Student: The target is translation elongation factor-like protein from Anaerolineaceae.
Target sequence: MEGKKVGEVVHYYDRISVAVIDVRGALKIGDTVHFLGHGSDFQQSISSMQIENEPILQANLGDMIALKTIKPVKRGTTLYVITD
Starting nanobody, with residues counted straight along the chain: QVQLQESGGGLVQAGGSLRLSCAASGSIGRRHIMGWYRQAPGKEREFVAGILRNGSTAYADSVKGRFTISRDNAKNTVYLQMNSLKPEDTAVYYCAVHEVKFSPGPGGKYTDYEYWGQGTQVTVSS

A model of the two together, with the target as the first chain:
């Protein structure tokens, strides 16, 4: 239920369902993330992430990543990593 | 196109070890994420470990420190060394490759081709 804040959506490519995330905490492949705010309230697993067209397995503070979402999200939506 | 074949599964006692192999056919490059997933009875398939061509790795928290993913680029093969096995590691283990291409901007594209092996059973008895 409770999660650690790891980022914020700064842009969304609606046609291809890709969010650009300003990363503020550690995030990795396999994490479950919660998109919350601006009308969003859903969870998904991370199966892939990219920086500048290159796949990455982990992201940290200061990274700007791309990731595909299962539902549309708006700019300003917060991401949390869900632990247990 | 990528085709995957897993091997190395079996029955092992708790505390034991197994090594899984996954041979990939086709072209595997820097945009491919190779990895292992597992599915226990009645549960959803979950990520176990992943590796990039450059050697970067990631692990699910439940296996970190016990499992090691590695790859042999010349053979297009990825391995999962599983140590200190526990009954909760019992599952069908699947090799997977994600080929993800993302191009932002006008006319941007996102493709995610997923390739899956048939799976290999790992059973850990107490």
């Amino acid at each position: 239920m409770e999660g650690k804040k790891v980022g914020e959506v700064v842009h969304y490519y609606d046609r291809i369902s890709v969010a650009v995330i300003d990363v503020r905490g550690a995030l990795k492949i396999g994490d479950t993330v919660h998109f919350l705010g601006h009308g969003s309230d859903f969870q998904q697993s991370i199966s892939s992430m990219q920086i500048e067209n290159e796949p990455i397995l982990q992201a940290n503070l200061g990274d700007m990543i791309a990731l595909k979402t299962i539902k549309p999200v708006k700019r300003g939506t917060t991401l949390y990593v869900i632990t247990d | 196109q990528v085709q995957l074949q897993e091997s190395g599964g079996g029955l092992v006692q708790a505390g034991g070890s197994l090594r899984l192999s996954c041979a990939a056919s086709g072209s595997i490059g820097r945009r491919h994420i190779m990895g292992w997933y597992r599915q226990a009875p009645g549960k959803e398939r979950e990520f176990v470990a992943g590796i990039l061509r450059n050697g970067s790795t990631a692990y699910a928290d439940s296996v970190k420190g016990r499992f090691t993913i590695s790859r042999d680029n010349a053979k297009n093969t990825v391995y999962l060394q599983m140590n200190s096995l526990k009954p909760e590691d019992t599952a069908v283990y699947y090799c997977a490759v994600h080929e993800v291409k993302f191009s932002p901007g006008p006319g941007g594209k996102y493709t995610d081709y997923e390739y899956w092996g048939q799976g290999t059973q790992v059973t850990v008895s107490s």
Every structure and binding effect here is computed: a model generates the interfaces, and scoring them gives the predictions, with nothing measured. The first step is G105Y, in CDR3. Is the variant a stronger binder than the baseline, or a weaker one?

Tutor: A weaker one, by prediction, so the starting design remains the baseline. G105 only grazes the target's Y13. Y105 gains a hydrogen bond from its backbone to the target's R15, but T57 in CDR2 loses its backbone bond to the target's Q58. The new ring makes no notable packing of its own, so the bulk probably adds little; the contacts don't fully explain the drop.

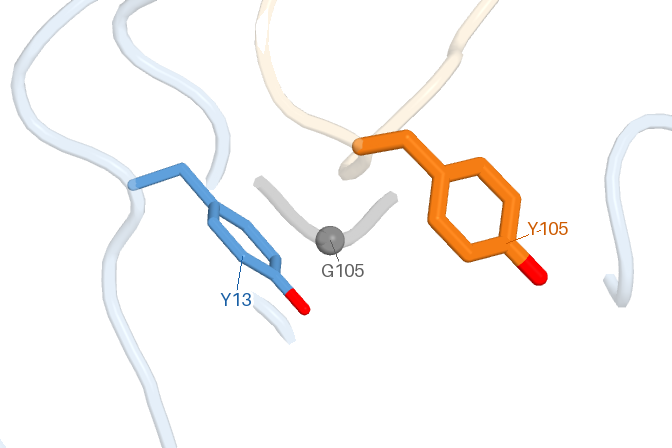
G105Y beside the target's Y13, with the old side chain in gray, the new one in orange and target residues in blue. In every panel, a dashed line is a polar contact in that particular model; the description keeps to bonds found in a majority of the models.

Student: The next step combines H32N in CDR1 with G108M and D112F in CDR3. I only have budget for variants that improve binding. Does this one qualify?

Tutor: It qualifies; predicted binding goes up, and all three mutations join the baseline. D112 has only slight contact with the target's S47, whereas F112 packs against V18, S48, M49, Q50, A66, L67 and the carbon chain of K68. A nonpolar ring plausibly suits that patch better than a charged acid. The whole pose shifts, though. Binder residues R30 and D61 lose their salt bridges to the target's E54 and K28, while R31 packs on E54 and P55. N32 and M108 add little direct contact, and nothing here separates the three mutations.

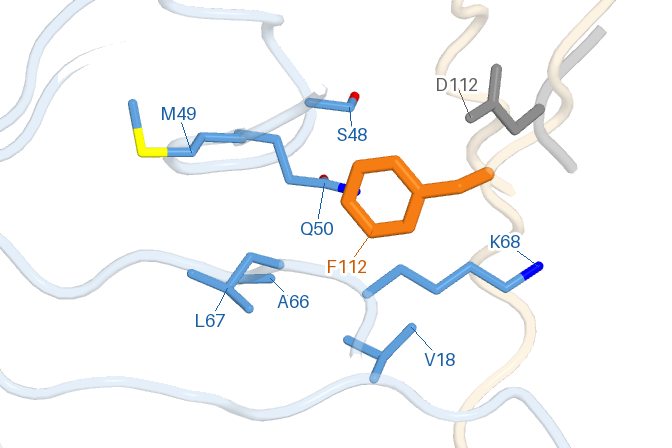
D112F with the target's V18, S48, M49, Q50, A66, L67 and K68.

Student: On that baseline, how would binding shift with T57E in CDR2 plus F102H and F112Y in CDR3?

Tutor: It would likely weaken, so the baseline holds. Y112 gains hydrogen bonds to the target's Q50 and to the backbone of A66, but gives up packing on M49, A66 and L67. H102 still packs on the target's N53 and adds a hydrogen bond there; E57 merely grazes L57, as T57 does. The added polar bonds may not repay the lost nonpolar contact, though the blame can't be divided among the three.

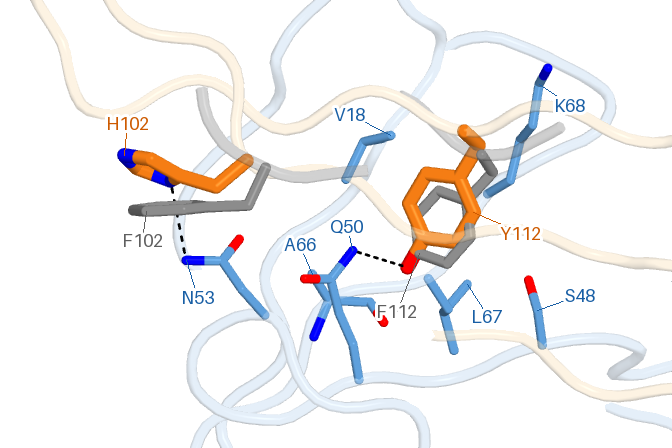
F112Y and F102H with the target's V18, S48, Q50, N53, A66, L67 and K68.

Student: Now L52I in CDR2, with F102Q and F112Y in CDR3. Stronger than the baseline, or weaker?

Tutor: Much weaker, the prediction says, and the baseline stays. L52 packs on the target's P55 and L57, F102 on N53, and F112 on the patch around V18 and L67. With all three changed, the model no longer settles on a reliable way to dock the binder, so there are no new contacts to trust and no single culprit to name.

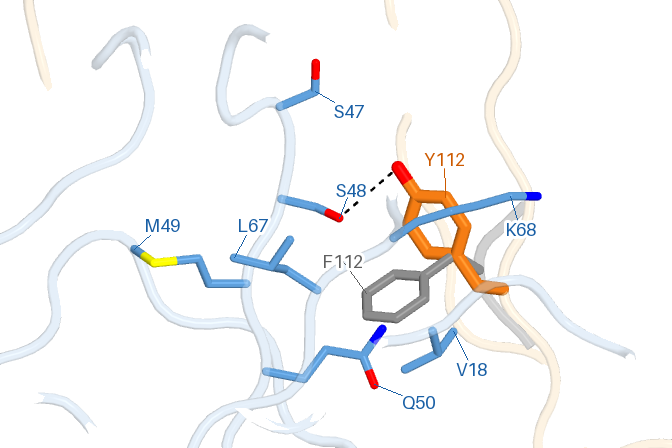
F112Y with the target's V18, S47, S48, M49, Q50, L67 and K68.

Student: R31K in CDR1, with G50S and L52F in CDR2: does this step qualify as an improvement?

Tutor: It doesn't; predicted binding falls sharply, and the baseline is unchanged. R31 forms a salt bridge with the target's E54 and a side-chain hydrogen bond to the backbone of N53. Lysine keeps the positive charge, so losing charge can't be the explanation. L52 packs on P55 and L57, while G50 only brushes L57. The docked arrangement becomes unreliable, and the three effects can't be untangled.

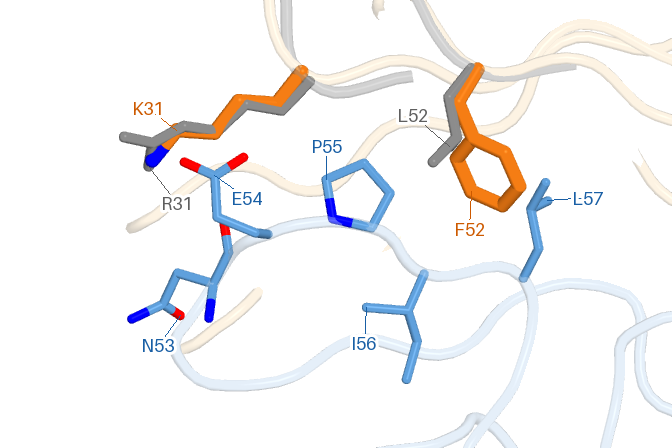
R31K and L52F laid onto the earlier design's pose, with the target's N53, E54, P55, I56 and L57.

Student: What happens to binding with T111Y alone, in CDR3?

Tutor: It would probably strengthen, and Y111 joins the baseline. T111 has no steady contact with the target; Y111 forms a backbone hydrogen bond to the target's Q50. Nearby, F102 gains packing on E52, while R31 loses packing on E54. Since the new bond comes from the backbone, the tyrosine side chain may help only indirectly, by favoring this loop position.

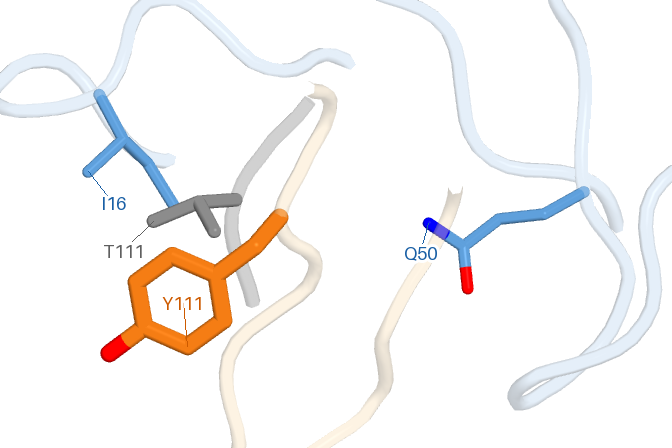
T111Y with the target's I16 and Q50.

Student: Next, L52E in CDR2 with Y111I and F112Y in CDR3. A stronger binder, or a weaker one?

Tutor: A far weaker one, as predicted, so nothing carries forward. L52 sits against the target's P55 and L57, where a charged glutamate is probably a poor match. Y111 supplies the backbone bond to Q50, and F112 fills the V18 and L67 patch. All three change together and the modelled docking turns unreliable, so the loss can't be assigned.

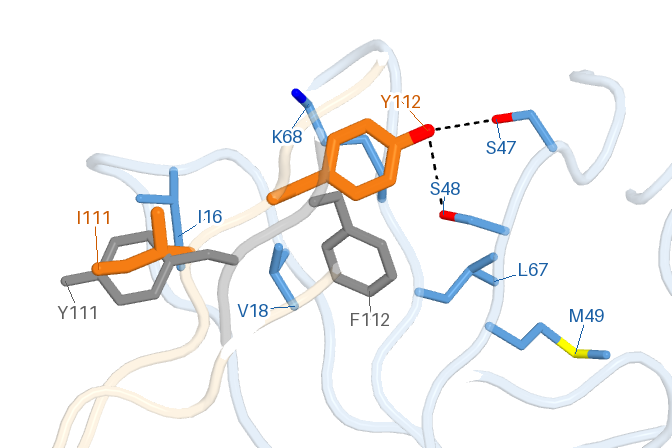
F112Y and Y111I with the target's I16, V18, S47, S48, M49, L67 and K68.

Student: Would R31F in CDR1, S56K in CDR2 and V100I in CDR3 earn a place in my budget?

Tutor: They wouldn't; predicted binding drops steeply and the baseline stands. Phenylalanine can't replace R31's salt bridge to the target's E54, which may matter here. V100 packs on Q50 and P55, and S56 just touches L57. Again the model gives no dependable docked arrangement, so the part played by each mutation is unknown.

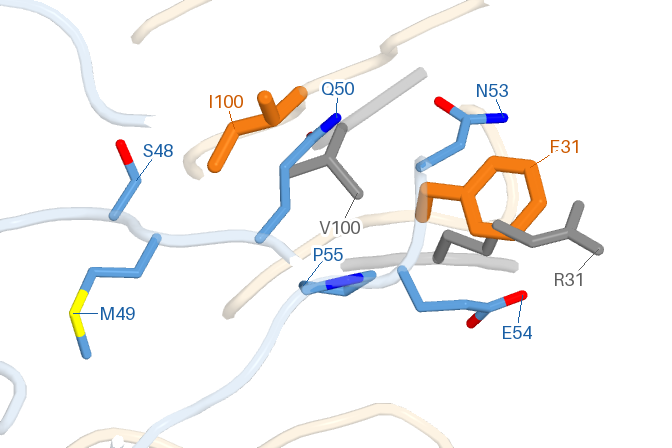
V100I and R31F with the target's S48, M49, Q50, N53, E54 and P55.

Student: How would binding respond to S56P in CDR2 with K101N and F112Y in CDR3?

Tutor: It would likely weaken, so the baseline remains. Y112 keeps packing only on the target's K68, losing the rest of F112's broad patch. N101 loses K101's backbone hydrogen bond to Q50, although V100 picks one up. P56 still only grazes L57. Reduced nonpolar burial is a plausible reason, but the three mutations arrive together.

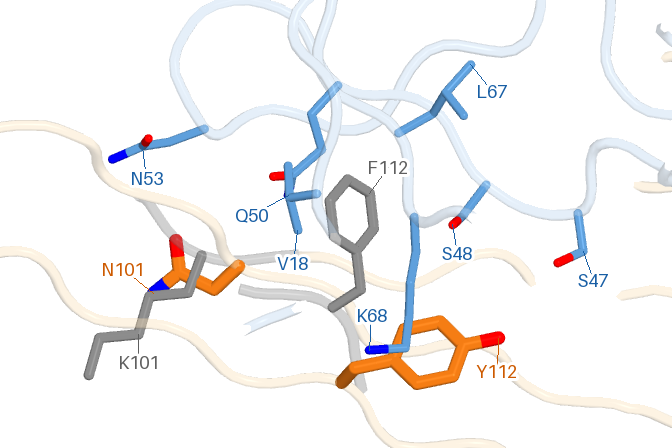
F112Y and K101N with the target's V18, S47, S48, Q50, N53, L67 and K68.

Student: L52F on its own this time. Stronger or weaker than the baseline?

Tutor: Far weaker, by prediction, and L52 stays. Leucine packs on the target's P55 and L57; with phenylalanine, the model finds no trustworthy docking. Both side chains are nonpolar, so greasiness alone isn't enough. The larger, flat ring may fit poorly, though without a reliable pose that remains a guess.

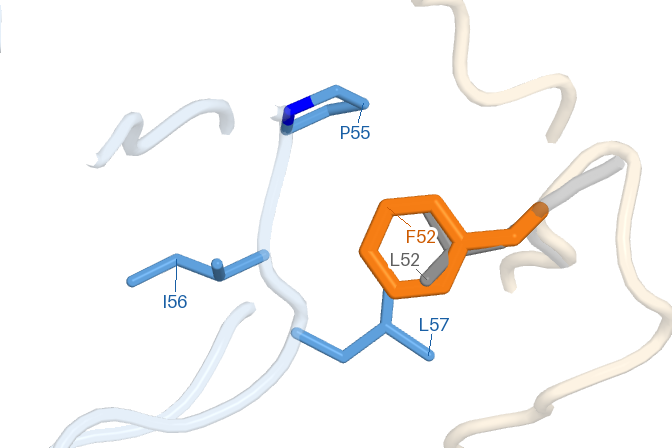
L52F laid onto the earlier design's pose, with the target's P55, I56 and L57.

Student: And R31T alone, in CDR1? Does it qualify?

Tutor: It doesn't; predicted binding goes down by a wide margin, and R31 is kept. T31 still packs on the target's P55 but loses the salt bridge to E54 and the hydrogen bond to N53's backbone. F102 gains packing on Y13 and a backbone bond to Q50, yet these don't compensate. Threonine is short and uncharged, which probably accounts for much of the loss.

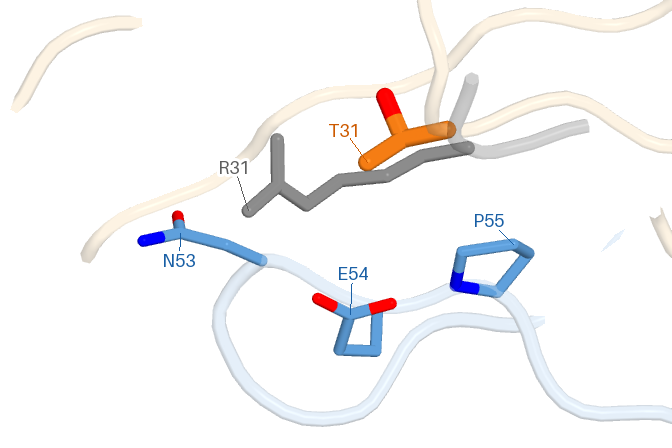
R31T with the target's N53, E54 and P55.

Student: If the binder takes on R31F by itself, how does binding shift?

Tutor: It would likely weaken a great deal, leaving the baseline as it is. Phenylalanine offers bulk but no charge for the target's E54 and no side-chain hydrogen bond for N53's backbone. That probably hurts, although the docking is too uncertain to show what the ring does instead.

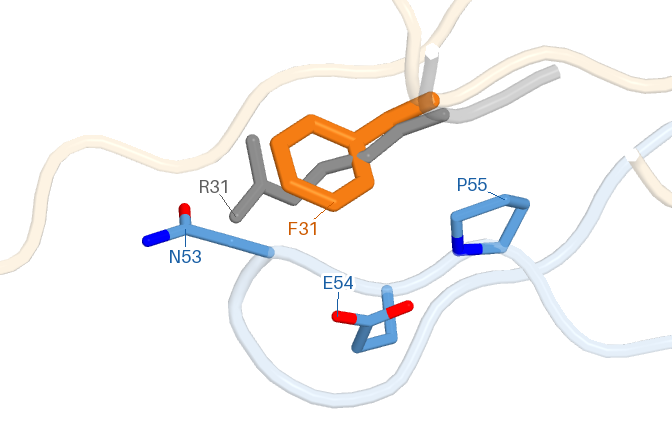
R31F with the target's N53, E54 and P55.

Student: Now A58L, in CDR2. Stronger than the baseline, or weaker?

Tutor: Stronger, the prediction says, and L58 is carried forward. A58 packs only on the target's L57. L58 keeps that contact and extends to I29 and the carbon chain of K28. The longer nonpolar side chain probably buries more surface here, and as a single mutation it gets the credit.

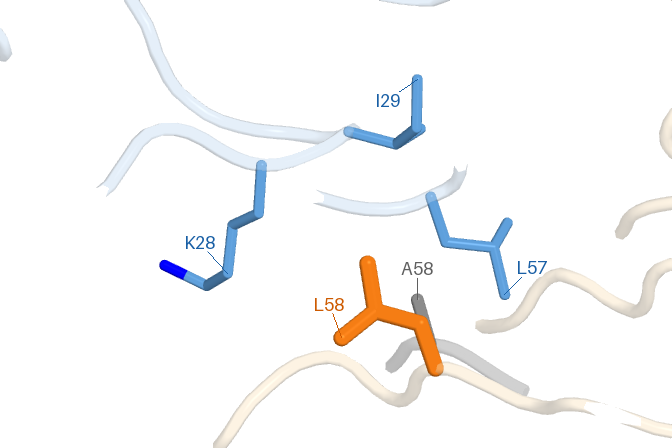
A58L with the target's K28, I29 and L57.

Student: This step puts V100L, K101H and K109P into CDR3. Does it improve binding enough to buy?

Tutor: It doesn't; predicted binding falls heavily, so the baseline holds. L100 loses V100's packing on the target's P55 but gains a backbone hydrogen bond to Q50. H101 loses the backbone bond that K101 makes to Q50, and P109 finds no steady contact. F102 swaps packing on E52 and N53 for Y13 and V18. A disturbed loop is a reasonable inference, but not one to pin on any single mutation.

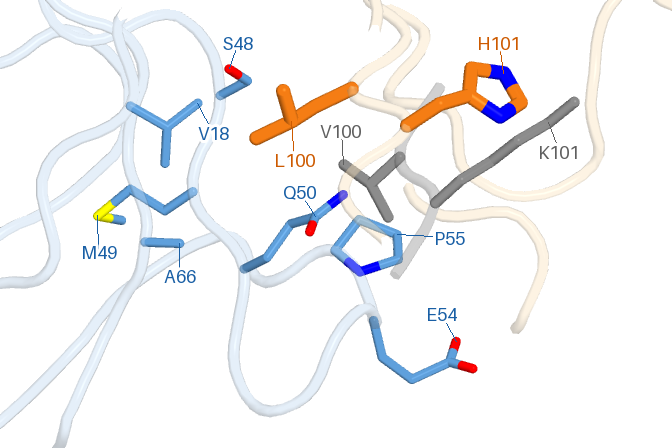
V100L and K101H with the target's V18, S48, M49, Q50, E54, P55 and A66.

Student: How about V100L alone?

Tutor: Binding would likely weaken, again by a lot, and V100 stays in the baseline. L100 still packs on the target's Q50 and P55, so its own contacts look fine. The losses lie nearby: K101 and Y111 both drop their backbone bonds to Q50, and F102 leaves E52. The slightly larger side chain may be disturbing its neighbors.

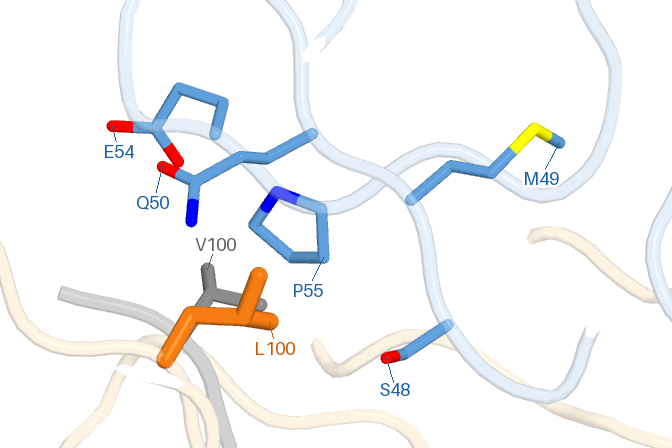
V100L with the target's S48, M49, Q50, E54 and P55.

Student: Then S56K in CDR2, with V100L and K109P in CDR3. A stronger binder, or a weaker one?

Tutor: A stronger one, as predicted, and all three enter the baseline. L100 now packs on the target's E54 as well as Q50 and P55. P109 packs on Y13, V18 and A66, where K109 only brushes I16; proline's nonpolar ring probably suits that surface. K101 still loses its backbone bond to Q50, and K56 adds no more than a graze of L57. V100L evidently depends on its context, but which partner rescues it isn't isolated.

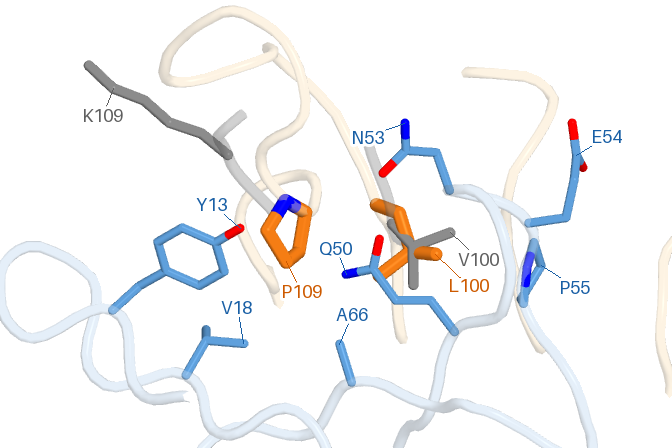
V100L and K109P with the target's Y13, V18, Q50, N53, E54, P55 and A66.

Student: On that new baseline, would L52W in CDR2 qualify?

Tutor: It wouldn't; predicted binding collapses, and L52 remains. Leucine's packing on the target's P55 and L57 gives way to an arrangement the model can't place reliably. Tryptophan is bigger still than phenylalanine, so poor fit is a fair inference, not something the contacts demonstrate.

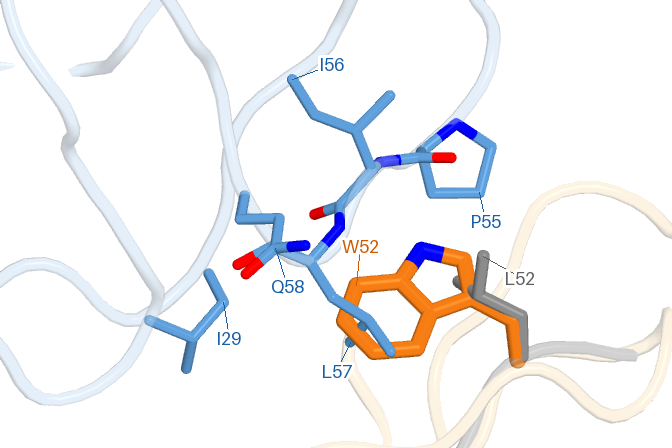
L52W laid onto the earlier design's pose, with the target's I29, P55, I56, L57 and Q58.

Student: What about I33V, in CDR1? How does binding shift?

Tutor: It would probably not shift, so the baseline keeps I33. V33 holds its packing on the target's L57 but loses P55. P109 gains packing on Q50, while H98 loses a hydrogen bond to S47. Valine is only slightly smaller and equally nonpolar, which may be why the change is tolerated.

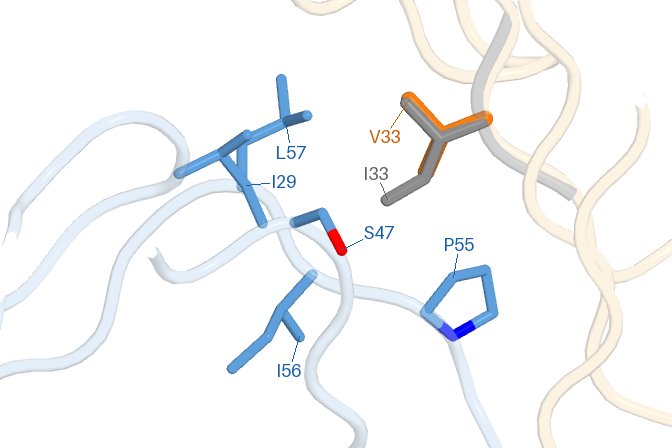
I33V with the target's I29, S47, P55, I56 and L57.

Student: So which design is best overall, and what does it carry?

Tutor: The baseline that I33V was tried on. It carries H32N, G108M, D112F, T111Y, A58L, S56K, V100L and K109P, and is predicted to bind far more strongly than the start.
Best design: QVQLQESGGGLVQAGGSLRLSCAASGSIGRRNIMGWYRQAPGKEREFVAGILRNGKTLYADSVKGRFTISRDNAKNTVYLQMNSLKPEDTAVYYCAVHELKFSPGPGMPYYFYEYWGQGTQVTVSS

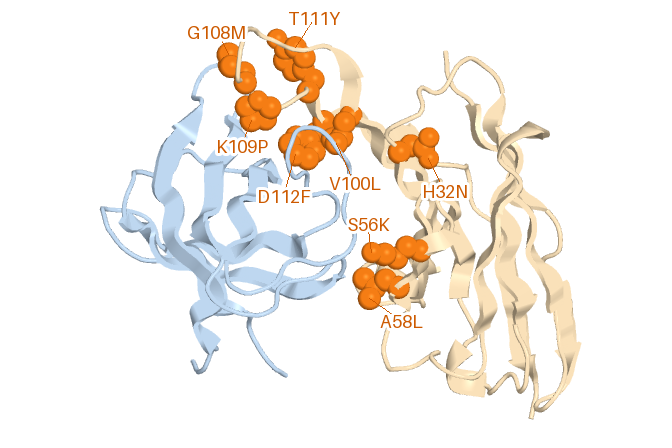
The whole final complex, with the target in pale blue, the binder in pale orange and the side chains that differ from the start as orange spheres.

Student: What does this target want from a binder?

Tutor: The predictions favor three areas of contact. First, the target's P55 and L57 want compact nonpolar side chains. Keep L52: phenylalanine and tryptophan each fail alone, and isoleucine and glutamate fail in combinations. Leucine at 58 helps by reaching K28 and I29, and position 33 accepts isoleucine or valine.

Second, the target's E54 and the backbone of N53 favor arginine at 31. Threonine and phenylalanine each fail alone; lysine fails only alongside other mutations, so its own effect is unknown.

Third, the patch around V18, M49, L67 and K68 appears to favor phenylalanine at 112. Tyrosine there is weaker every time, but always in company, and D112F itself arrives with two other mutations. Next to it, tyrosine at 111 helps on its own.

Treat the rest of CDR3 as a connected loop. Leucine at 100 hurts alone yet belongs to a winning combination with K56 and P109, so test such changes together. Avoid tyrosine at 105, and be wary of altering K101, which changes only within losing combinations. Above all, don't judge a mutation by its new contacts alone: check what its neighbors lose.